The target was an ENTH domain-containing protein from Rotaria, and the sequence used may be a single domain of it. Its site was a largely helical surface with an adjoining loop, where aromatic and aliphatic side chains lay among charged ones.

Target sequence: MSVNKNRSSTVYLNQLITNIPLRQKIADQNDRDKFEWNQWQSATKAINNVEVSPKEKHVRNLILGTFRLEGSRLFWSMMIRINIESHPVIGWKFCYIIHRLLRDGHKNVGLN

The binder was an antibody Fv with a heavy chain (HC) and a light chain (LC), starting from: VH: QVQLTESGPGLVAPSQSLSITCTVSGFSLDDFDVHWVRQPPGKGLEWLVVIQLLGGTDYNSALKSRLSISKDNSKSQVFLKMNSLQTDDTAMYYCARLFPTPYWGQGTTLTVSS VL: DIELTQSPATLSVTPGDSVSLSCRASQSVKQSLHWYQQKSHESPRLLIKYATSLMSGIPSRFSGSGSGTDFTLSINSVETEDFGMYFCQQDSKRAYTFGGGTKLEIK

The two are predicted to dock like this:
Amino acid sequence: MSVNKNRSSTVYLNQLITNIPLRQKIADQNDRDKFEWNQWQSATKAINNVEVSPKEKHVRNLILGTFRLEGSRLFWSMMIRINIESHPVIGWKFCYIIHRLLRDGHKNVGLN
Amino acid sequence: QVQLTESGPGLVAPSQSLSITCTVSGFSLDDFDVHWVRQPPGKGLEWLVVIQLLGGTDYNSALKSRLSISKDNSKSQVFLKMNSLQTDDTAMYYCARLFPTPYWGQGTTLTVSS
Amino acid sequence: DIELTQSPATLSVTPGDSVSLSCRASQSVKQSLHWYQQKSHESPRLLIKYATSLMSGIPSRFSGSGSGTDFTLSINSVETEDFGMYFCQQDSKRAYTFGGGTKLEIK
Repeated sequence: MSVNKNRSSTVYLNQLITNIPLRQKIADQNDRDKFEWNQWQSATKAINNVEVSPKEKHVRNLILGTFRLEGSRLFWSMMIRINIESHPVIGWKFCYIIHRLLRDGHKNVGLN
Repeated sequence: QVQLTESGPGLVAPSQSLSITCTVSGFSLDDFDVHWVRQPPGKGLEWLVVIQLLGGTDYNSALKSRLSISKDNSKSQVFLKMNSLQTDDTAMYYCARLFPTPYWGQGTTLTVSS
Repeated sequence: DIELTQSPATLSVTPGDSVSLSCRASQSVKQSLHWYQQKSHESPRLLIKYATSLMSGIPSRFSGSGSGTDFTLSINSVETEDFGMYFCQQDSKRAYTFGGGTKLEIK
């Protein structure tokens, strides 16, 4: 039995319109993967050892991520991969970003 | 296209040291962690070490005294060293990028035998 | 390091059977528990991430459940291509450990 692989994401999505339970499950997975990739890109560009302040677009994106998840669990998952203890500039940017998440992010960020 | 390729010595005598190189393409070592994982014949996966995008490292605590990892971003290479090899270090050694989407190398076999 | 204990070590089943594989963590990993499949002579393949999220291209007969310390991978109606090794892996805390594995084999 061969696996029926869609040729493009547009074709695949069109096929899903007629199968709403499957379409919702697959769309949820793809959307989560895209969201995590997008958050990772912003985290690594905002928190690095380059001696310039984090770009606001990345900070804003991380803030918006806390509303999507209603909390900061993904942010903390990403931080264990960045080793924020390794360099003072990285530490400063991490502290700045946490301050911004507490100030401007979802109310649940402060709960843990 | 993301690709990781291991290269190593194949056969090493006991008490000597292992050096294995992982060459990556399709991504920058500045942007992603790279892990080493081994698998003895017929057995499970054992995580060894990670080198993080900014150079930090974490090691399997049971093997930490014998392991070291480094990388050269300009060559797109990650280097694993393991000292004081024993026959039970015989395994397939993989390098992998595990986050956000996992990519594994094909592995390189190390046999420790006299 | 967080220890992951998988049970049983081996499951012998007939195609069409439904099975559950267990992974227990020595301390909470919350939902940062992932399931891999490995067939003979192949690199591991990610099936499920974050305990319950099925990866793209993985058949819907696979599902995951659990949180904290107790996790289950379920296969509804095992097919012949499903035989192989299954590993859980955590990345809640650095020292990104794997479980010892469960071998799914034909009875």

Binder residues always carry HC or LC here, and unlabelled residues belong to the target. Numbering is sequential along each chain and follows no antibody scheme. All structures and effects on binding were computed, and none was measured.

At the start, HC Phe32, HC Leu53, HC Phe99 and HC Pro100 covered the region around Trp37 and Trp40, while LC side chains formed salt bridges with Glu36, Arg81 and Glu85. Each variant was built on and compared with the reference, meaning the best design so far.

The first variant put leucine in place of LC Arg94, a CDR-L3 residue that formed a salt bridge with Glu85. The swap was predicted to be harmful and was dropped. No reliable pose emerged, so it was unclear whether the lost charge or a poor fit of leucine in this loop was responsible.

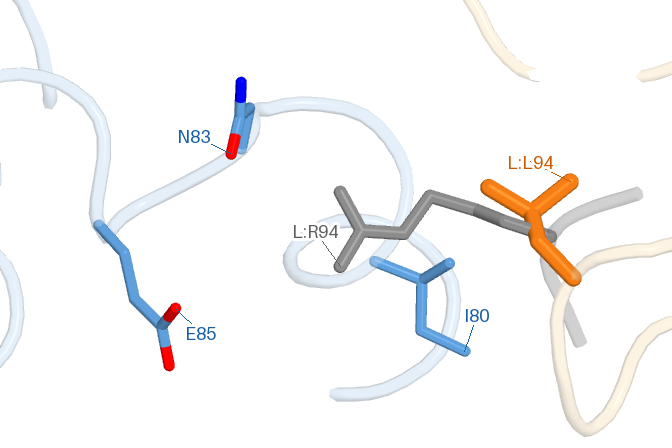
Leucine in place of LC Arg94 near Ile80, Asn83 and Glu85, with the old side chain gray, the new one orange and target residues blue. Only one of the repeated predictions is pictured each time, with dashes for its possible hydrogen bonds; the discussion ignores those that don't recur across predictions.

Next came histidine in place of HC Asp58 in CDR-H2 and serine in place of LC Gln31 in CDR-L1. Neither old residue touched the target consistently. The pair was predicted to be helpful and became the reference. HC His58 made no lasting contact and LC Ser31 only grazed Arg73, but Arg81 gained packing from HC Gln52 and a hydrogen bond from LC Tyr96. The benefit may therefore have been indirect, and it could not be assigned to either swap.

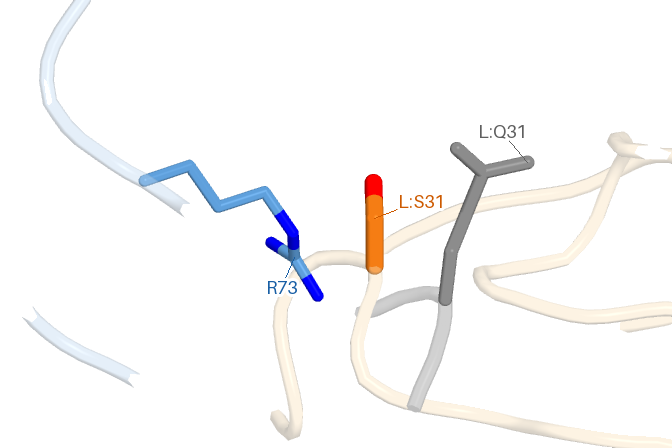
Serine in place of LC Gln31, shown with Arg73.

Another variant combined glutamate in place of LC Lys30 in CDR-L1 with histidine in place of LC Leu54 in CDR-L2. The lysine had brushed Arg73, and the leucine Gln29. Predicted to be harmful, the swaps were discarded. In a shifted pose, LC His54 rested against Lys25 and made a backbone hydrogen bond to Gln29, while LC Glu30 had no steady partner. The new contacts apparently did not make up for the charge reversal or the shift.

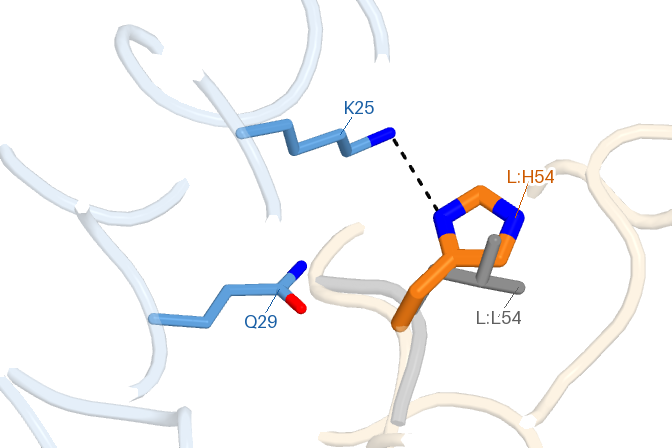
Histidine in place of LC Leu54 near Lys25 and Gln29, with the two designs superimposed.

Aspartate in place of HC Phe32 in CDR-H1 was paired with threonine in place of HC Leu53 in CDR-H2. The phenylalanine had lain against Trp37 and Trp40, and the leucine against Trp40, Thr44 and Ile82. This variant was predicted to be very harmful, and the reference stood. The binder could not be placed with confidence. Smaller, more polar side chains probably covered the tryptophans poorly, and burying an aspartate there would carry the cost of stripping away its water.

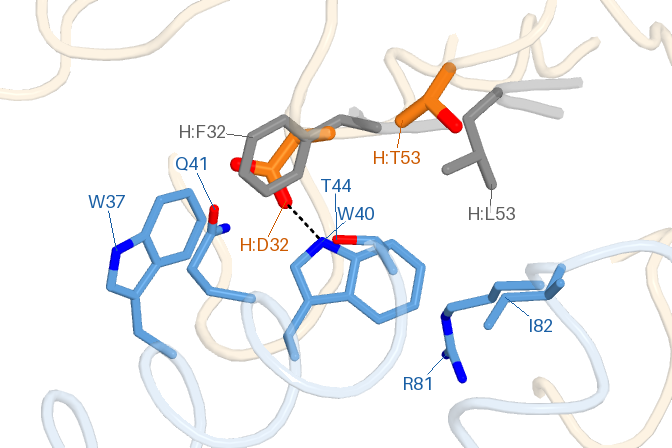
Aspartate in place of HC Phe32 and threonine in place of HC Leu53, with Trp37, Trp40, Thr44 and Ile82.

Three swaps then came together: isoleucine in place of HC Leu53, glutamate in place of HC Phe99 in CDR-H3, and arginine in place of LC Lys93 in CDR-L3. The leucine had met Trp40, Thr44 and Ile82, the phenylalanine had packed against Trp40, Met78 and Arg81, and the lysine had just reached Ile80. The set was predicted to be strongly harmful and was not kept.

The binder moved, leaving HC Ile53 and LC Arg93 without steady contacts and HC Glu99 only skimming Arg81. Trp40 also lost its contacts with HC Asp31 and HC Phe32, and HC Gln52 lost its hydrogen bond to the Ile80 backbone. A charge within the hydrophobic cluster was a plausible cause, though not an isolated one.

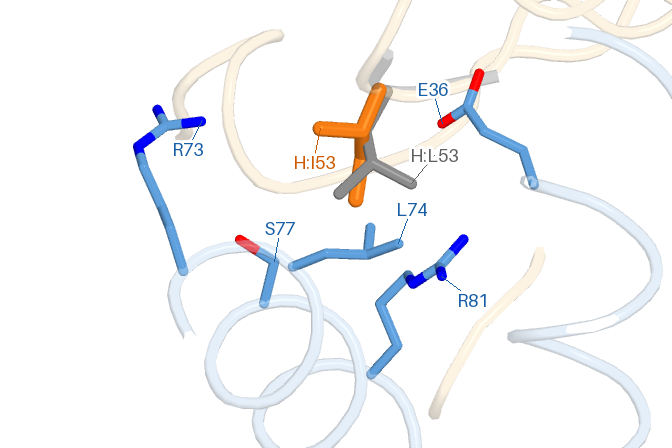
Isoleucine in place of HC Leu53 in superimposed designs, with Glu36, Arg73, Leu74, Ser77 and Arg81.

The following variant had leucine in place of LC Ser31 and valine in place of LC Ser32 in CDR-L1, plus arginine in place of LC Met55 in CDR-L2. LC Ser31 had grazed Arg73, LC Ser32 had no regular partner, and the methionine had lightly touched Gln29 and Asp33. The predicted effect was harmful, so the reference remained. LC Arg55 formed a salt bridge with Asp33, but neither new hydrophobic residue engaged the target. Any gain from the bridge may have been outweighed by a poorer fit in CDR-L1.

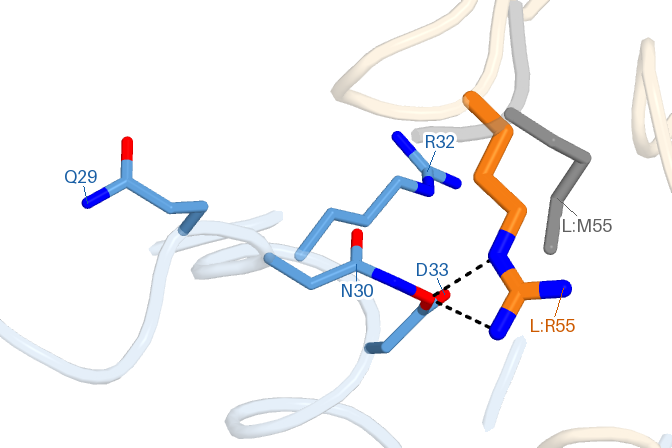
Arginine in place of LC Met55, with Gln29, Asn30, Arg32 and Asp33.

Leucine in place of HC Phe32 was then joined by arginines in place of LC Tyr50 and LC Ser56, both in CDR-L2. The phenylalanine had covered Trp37 and Trp40. The tyrosine had faint contacts with Glu36, Arg73, Leu74 and Ser77, as did the serine with Gln29, Asn30 and Asp33. Together the swaps were predicted to be very harmful and were set aside. With no dependable pose, reduced tryptophan packing and crowding by the long arginines both remained possible explanations.

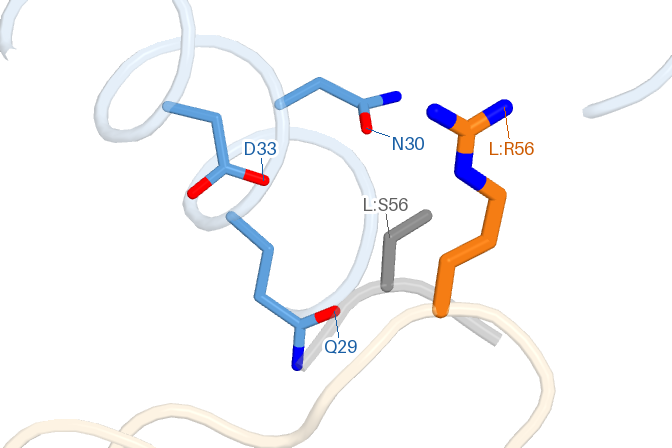
Arginine in place of LC Ser56, with Gln29, Asn30 and Asp33.

Asparagines in place of HC Asp31 and HC Asp33 in CDR-H1 came with glycine in place of HC Thr101 in CDR-H3. HC Asp31 had made a backbone hydrogen bond to Trp40, HC Asp33 had scarcely reached Arg81, and the threonine had no persistent contact. This variant was predicted to be very helpful, and all three swaps entered the reference.

HC Asn31 kept the bond to Trp40, and HC Asn33 hydrogen-bonded to the Arg81 backbone. HC Gly101 stayed out of contact, but Glu36 gained packing from HC Phe99 and a hydrogen bond from LC Tyr50. Unlike aspartate, asparagine can donate a side-chain hydrogen bond to a backbone carbonyl, and glycine may have let CDR-H3 settle differently. The separate contributions were unknown.

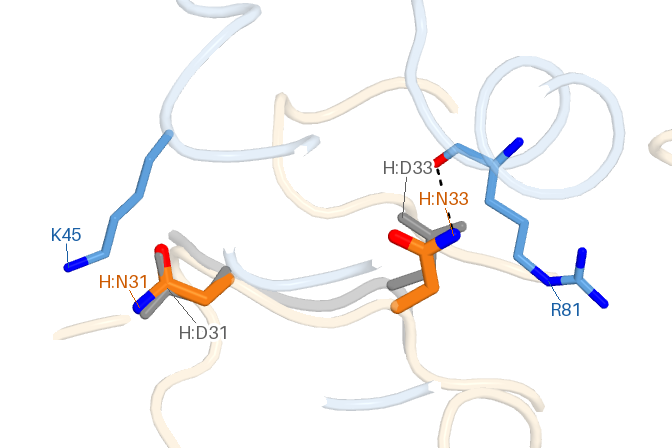
Asparagines in place of HC Asp31 and HC Asp33, with Lys45 and Arg81.

The next variant carried alanine in place of LC Tyr50 and tryptophan in place of LC Tyr96 in CDR-L3. The former tyrosine had packed against and hydrogen-bonded to Glu36, and the latter had hydrogen-bonded to Arg81. The pair was predicted to be harmful and was dropped. The binder adopted a different pose, with LC Ala50 off the target and LC Trp96 brushing Asp33. Losing the two hydroxyl groups may have removed bonds that oriented the LC.

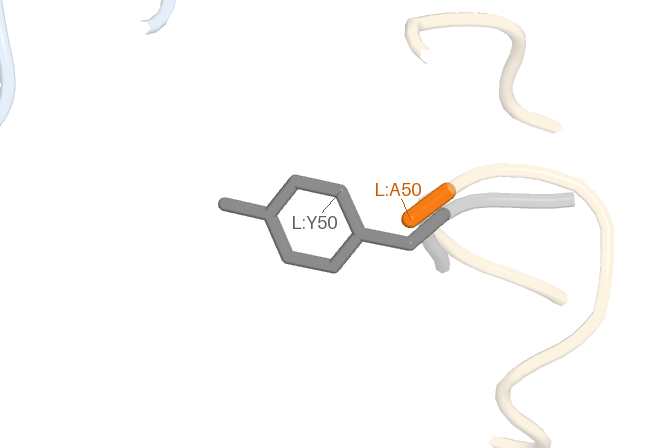
Alanine in place of LC Tyr50 in superimposed designs, with no target residue close enough to draw.

Glutamine in place of HC Leu54 in CDR-H2 was tried with glutamate in place of LC Leu54 and glutamine in place of LC Met55. In that order, the old residues had packed against Ile90, made a backbone hydrogen bond to Arg32, and grazed Gln29 and Asp33. The swaps were predicted to be harmless, but brought no gain and were not carried forward. Both glutamines kept their predecessors' contacts, LC Glu54 made its backbone bond to Gln29 instead, and HC Gln52 stopped packing against Arg81. These positions seemed to tolerate polar side chains.

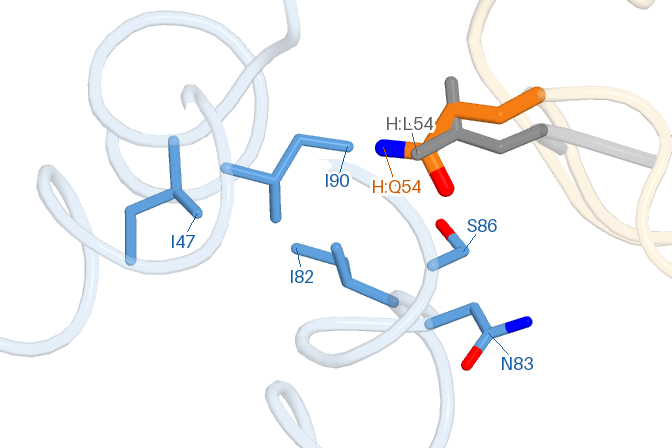
Glutamine in place of HC Leu54, with Ile47, Ile82, Asn83, Ser86 and Ile90.

Proline in place of LC Arg94 followed. By then the arginine packed against Ile80 and hydrogen-bonded to its backbone, besides pairing with Glu85. The swap was predicted to be harmless, leaving the reference unchanged. LC Pro94 had no steady contact, and the links from HC Gln52 and LC Tyr96 to Arg81 and from LC Ser56 to Gln29 disappeared. However, LC Lys49 gained a salt bridge with Asp33, and LC Tyr50 packed against Arg32. Proline may have favored a loop shape that allowed this compensation where leucine had not.

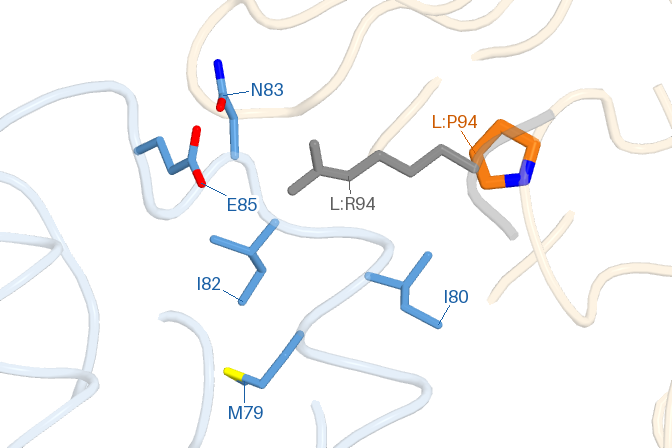
Proline in place of LC Arg94, with Met79, Ile80, Ile82, Asn83 and Glu85.

Threonine in place of HC Phe99 changed a residue that lay against Glu36, Trp40, Leu74, Met78 and Arg81. This was predicted to be very harmful and was rejected. HC Thr99 retained only Arg81, the pose shifted, and LC Ser56 came away from Gln29. A short, branched side chain probably could not span the space that the ring had filled.

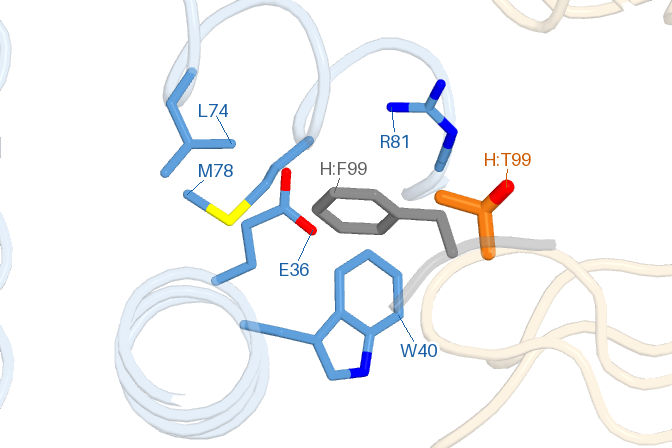
Threonine in place of HC Phe99, with Glu36, Trp40, Leu74, Met78 and Arg81.

Valine in place of LC Ala95 altered a CDR-L3 position with no consistent target contact. It was predicted to be harmless, and the reference stayed as it was. The valine found no partner either, which likely explained the tolerance, although LC Ser56 lost its packing against Gln29.

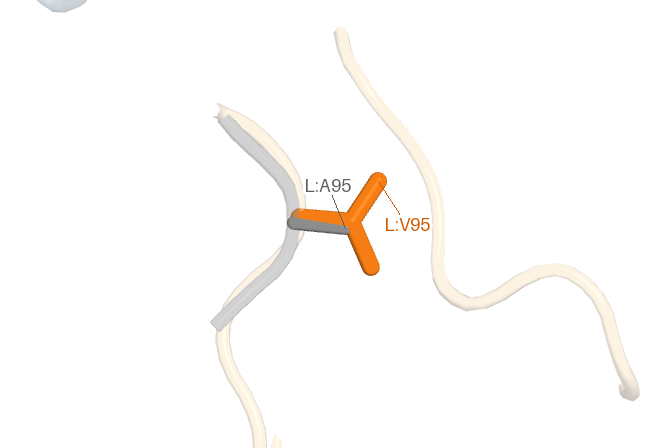
Valine in place of LC Ala95, with no target residue close enough to draw.

Histidine was then put in place of HC Phe99, among Glu36, Trp40, Leu74, Met78 and Arg81. The predicted effect was strongly harmful, and the swap was discarded. No trustworthy pose was obtained. A ring alone appeared insufficient, perhaps because histidine was too small and polar for these largely hydrophobic neighbors.

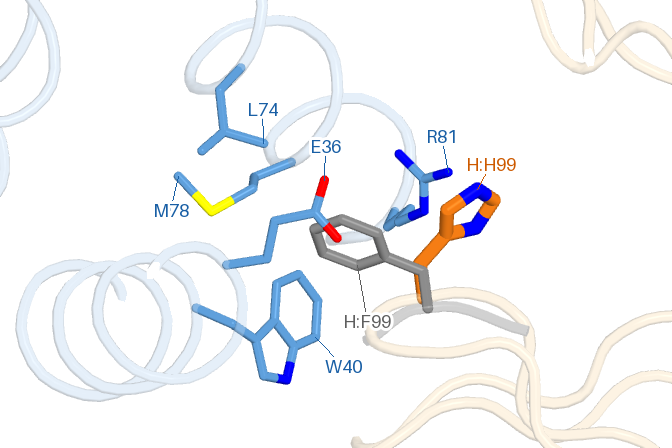
Histidine in place of HC Phe99, laid onto the reference pose with Glu36, Trp40, Leu74, Met78 and Arg81.

Asparagine in place of HC Pro102 changed a CDR-H3 residue that had no lasting contact with the target. Predicted to be helpful, this variant became the reference. HC Asn102 also stayed off the target, but the framework residue LC Lys49 gained a salt bridge with Asp33. Releasing proline's backbone constraint may have permitted a small adjustment, though direct contacts did not explain the gain.

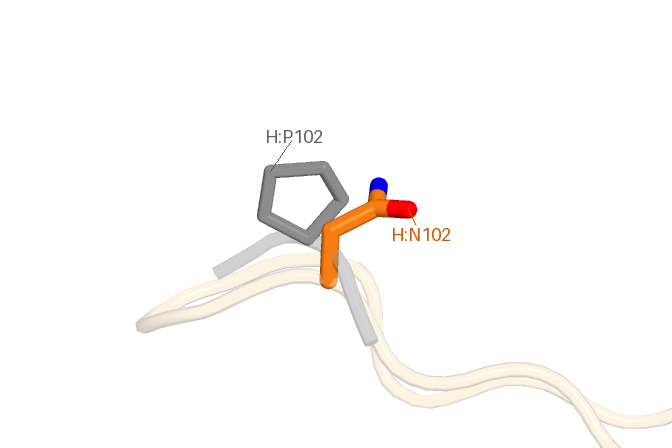
Asparagine in place of HC Pro102, with no target residue near enough to show.

Isoleucine in place of HC Leu53 was combined with asparagine in place of HC Pro100 in CDR-H3. The leucine had touched Trp40, Thr44 and Ile82, and the proline had rested on Trp37 and Trp40. The pair was predicted to be very harmful and was not kept. In a shifted pose, HC Ile53 retained only Trp40 and HC Asn100 only Trp37. HC Phe32 lost Trp40, and HC Phe99 lost Leu74 and Met78. The cluster seemed to depend on a close match of shapes, which either swap could have disturbed.

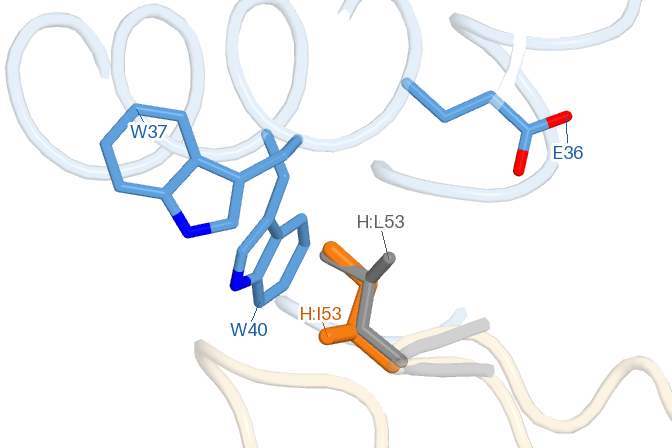
Isoleucine in place of HC Leu53 in superimposed designs, with Glu36, Trp37 and Trp40.

Tryptophan in place of HC Phe99 again changed the side chain facing Glu36, Trp40, Leu74, Met78 and Arg81. It was predicted to be harmless but no better, so phenylalanine stayed. HC Trp99 kept all those contacts and added a hydrogen bond to Glu36. Taken with threonine and histidine, this suggested that a large, hydrophobic aromatic surface mattered most here.

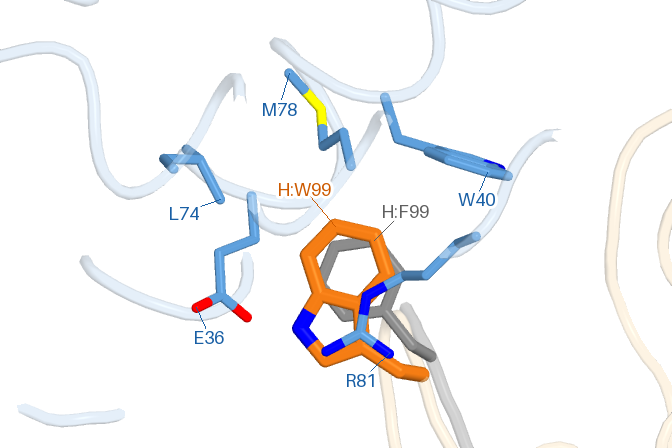
Tryptophan in place of HC Phe99, with Glu36, Trp40, Leu74, Met78 and Arg81.

Glutamate in place of LC Arg94 reversed the charge of the residue that engaged Ile80 and Glu85. The swap was predicted to be harmful and was dropped. LC Glu94 only grazed Ile80, and HC Gln52 lost a hydrogen bond to the Asn83 backbone. Glutamate may have been repelled by Glu85, and it brought none of the compensating contacts seen with proline.

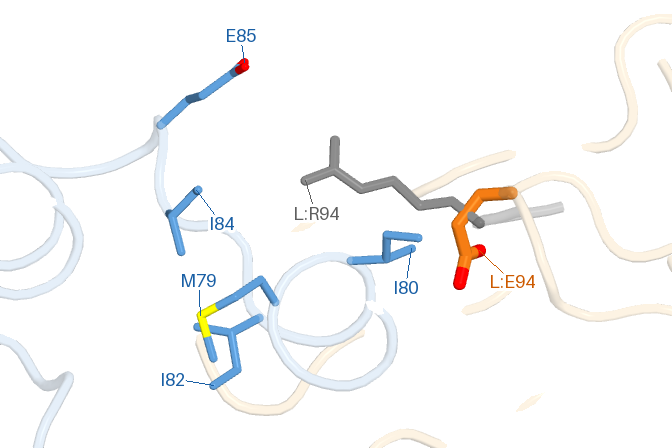
Glutamate in place of LC Arg94, with Met79, Ile80, Ile82, Ile84 and Glu85.

The best design overall carried HC Asn31, HC Asn33, HC His58, HC Gly101, HC Asn102 and LC Ser31. Together these swaps were predicted to be very helpful relative to the start, and the interface was modelled with confidence.

Final design: VH: QVQLTESGPGLVAPSQSLSITCTVSGFSLDNFNVHWVRQPPGKGLEWLVVIQLLGGTHYNSALKSRLSISKDNSKSQVFLKMNSLQTDDTAMYYCARLFPGNYWGQGTTLTVSS VL: DIELTQSPATLSVTPGDSVSLSCRASQSVKSSLHWYQQKSHESPRLLIKYATSLMSGIPSRFSGSGSGTDFTLSINSVETEDFGMYFCQQDSKRAYTFGGGTKLEIK

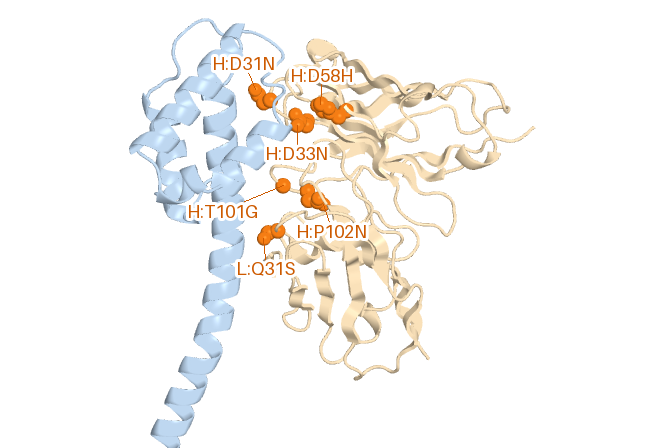
The whole final complex, with the target pale blue, the binder pale orange and side chains that differ from the start as orange spheres.

For this target, the predictions favored a closely fitted hydrophobic cluster over Trp37, Trp40 and their neighbors. The clearest preference was for phenylalanine or tryptophan at HC position 99. Keeping HC Phe32, HC Leu53 and HC Pro100 was also favored, although that evidence came only from combined swaps.

Around the cluster, the favored design used neutral amides, HC Asn33 and HC Gln52, to hydrogen-bond to the backbone of Ile80, Arg81 and Asn83. LC Tyr50 bonded to Glu36 and LC Ser53 to Arg32. Complementary charges paired LC Lys49 with Asp33 and Glu36, LC Asp91 with Arg81, and LC Arg94 with Glu85, though proline was tolerated in place of that arginine.

The predictions disfavored small, polar or charged replacements in the cluster, leucine or glutamate at LC position 94, and the joint loss of LC Tyr50 and LC Tyr96. An added salt bridge or hydrogen bond did not by itself ensure a gain. Predicted binding improved when the cluster was left intact and the surrounding loops were adjusted, often at positions with little direct contact.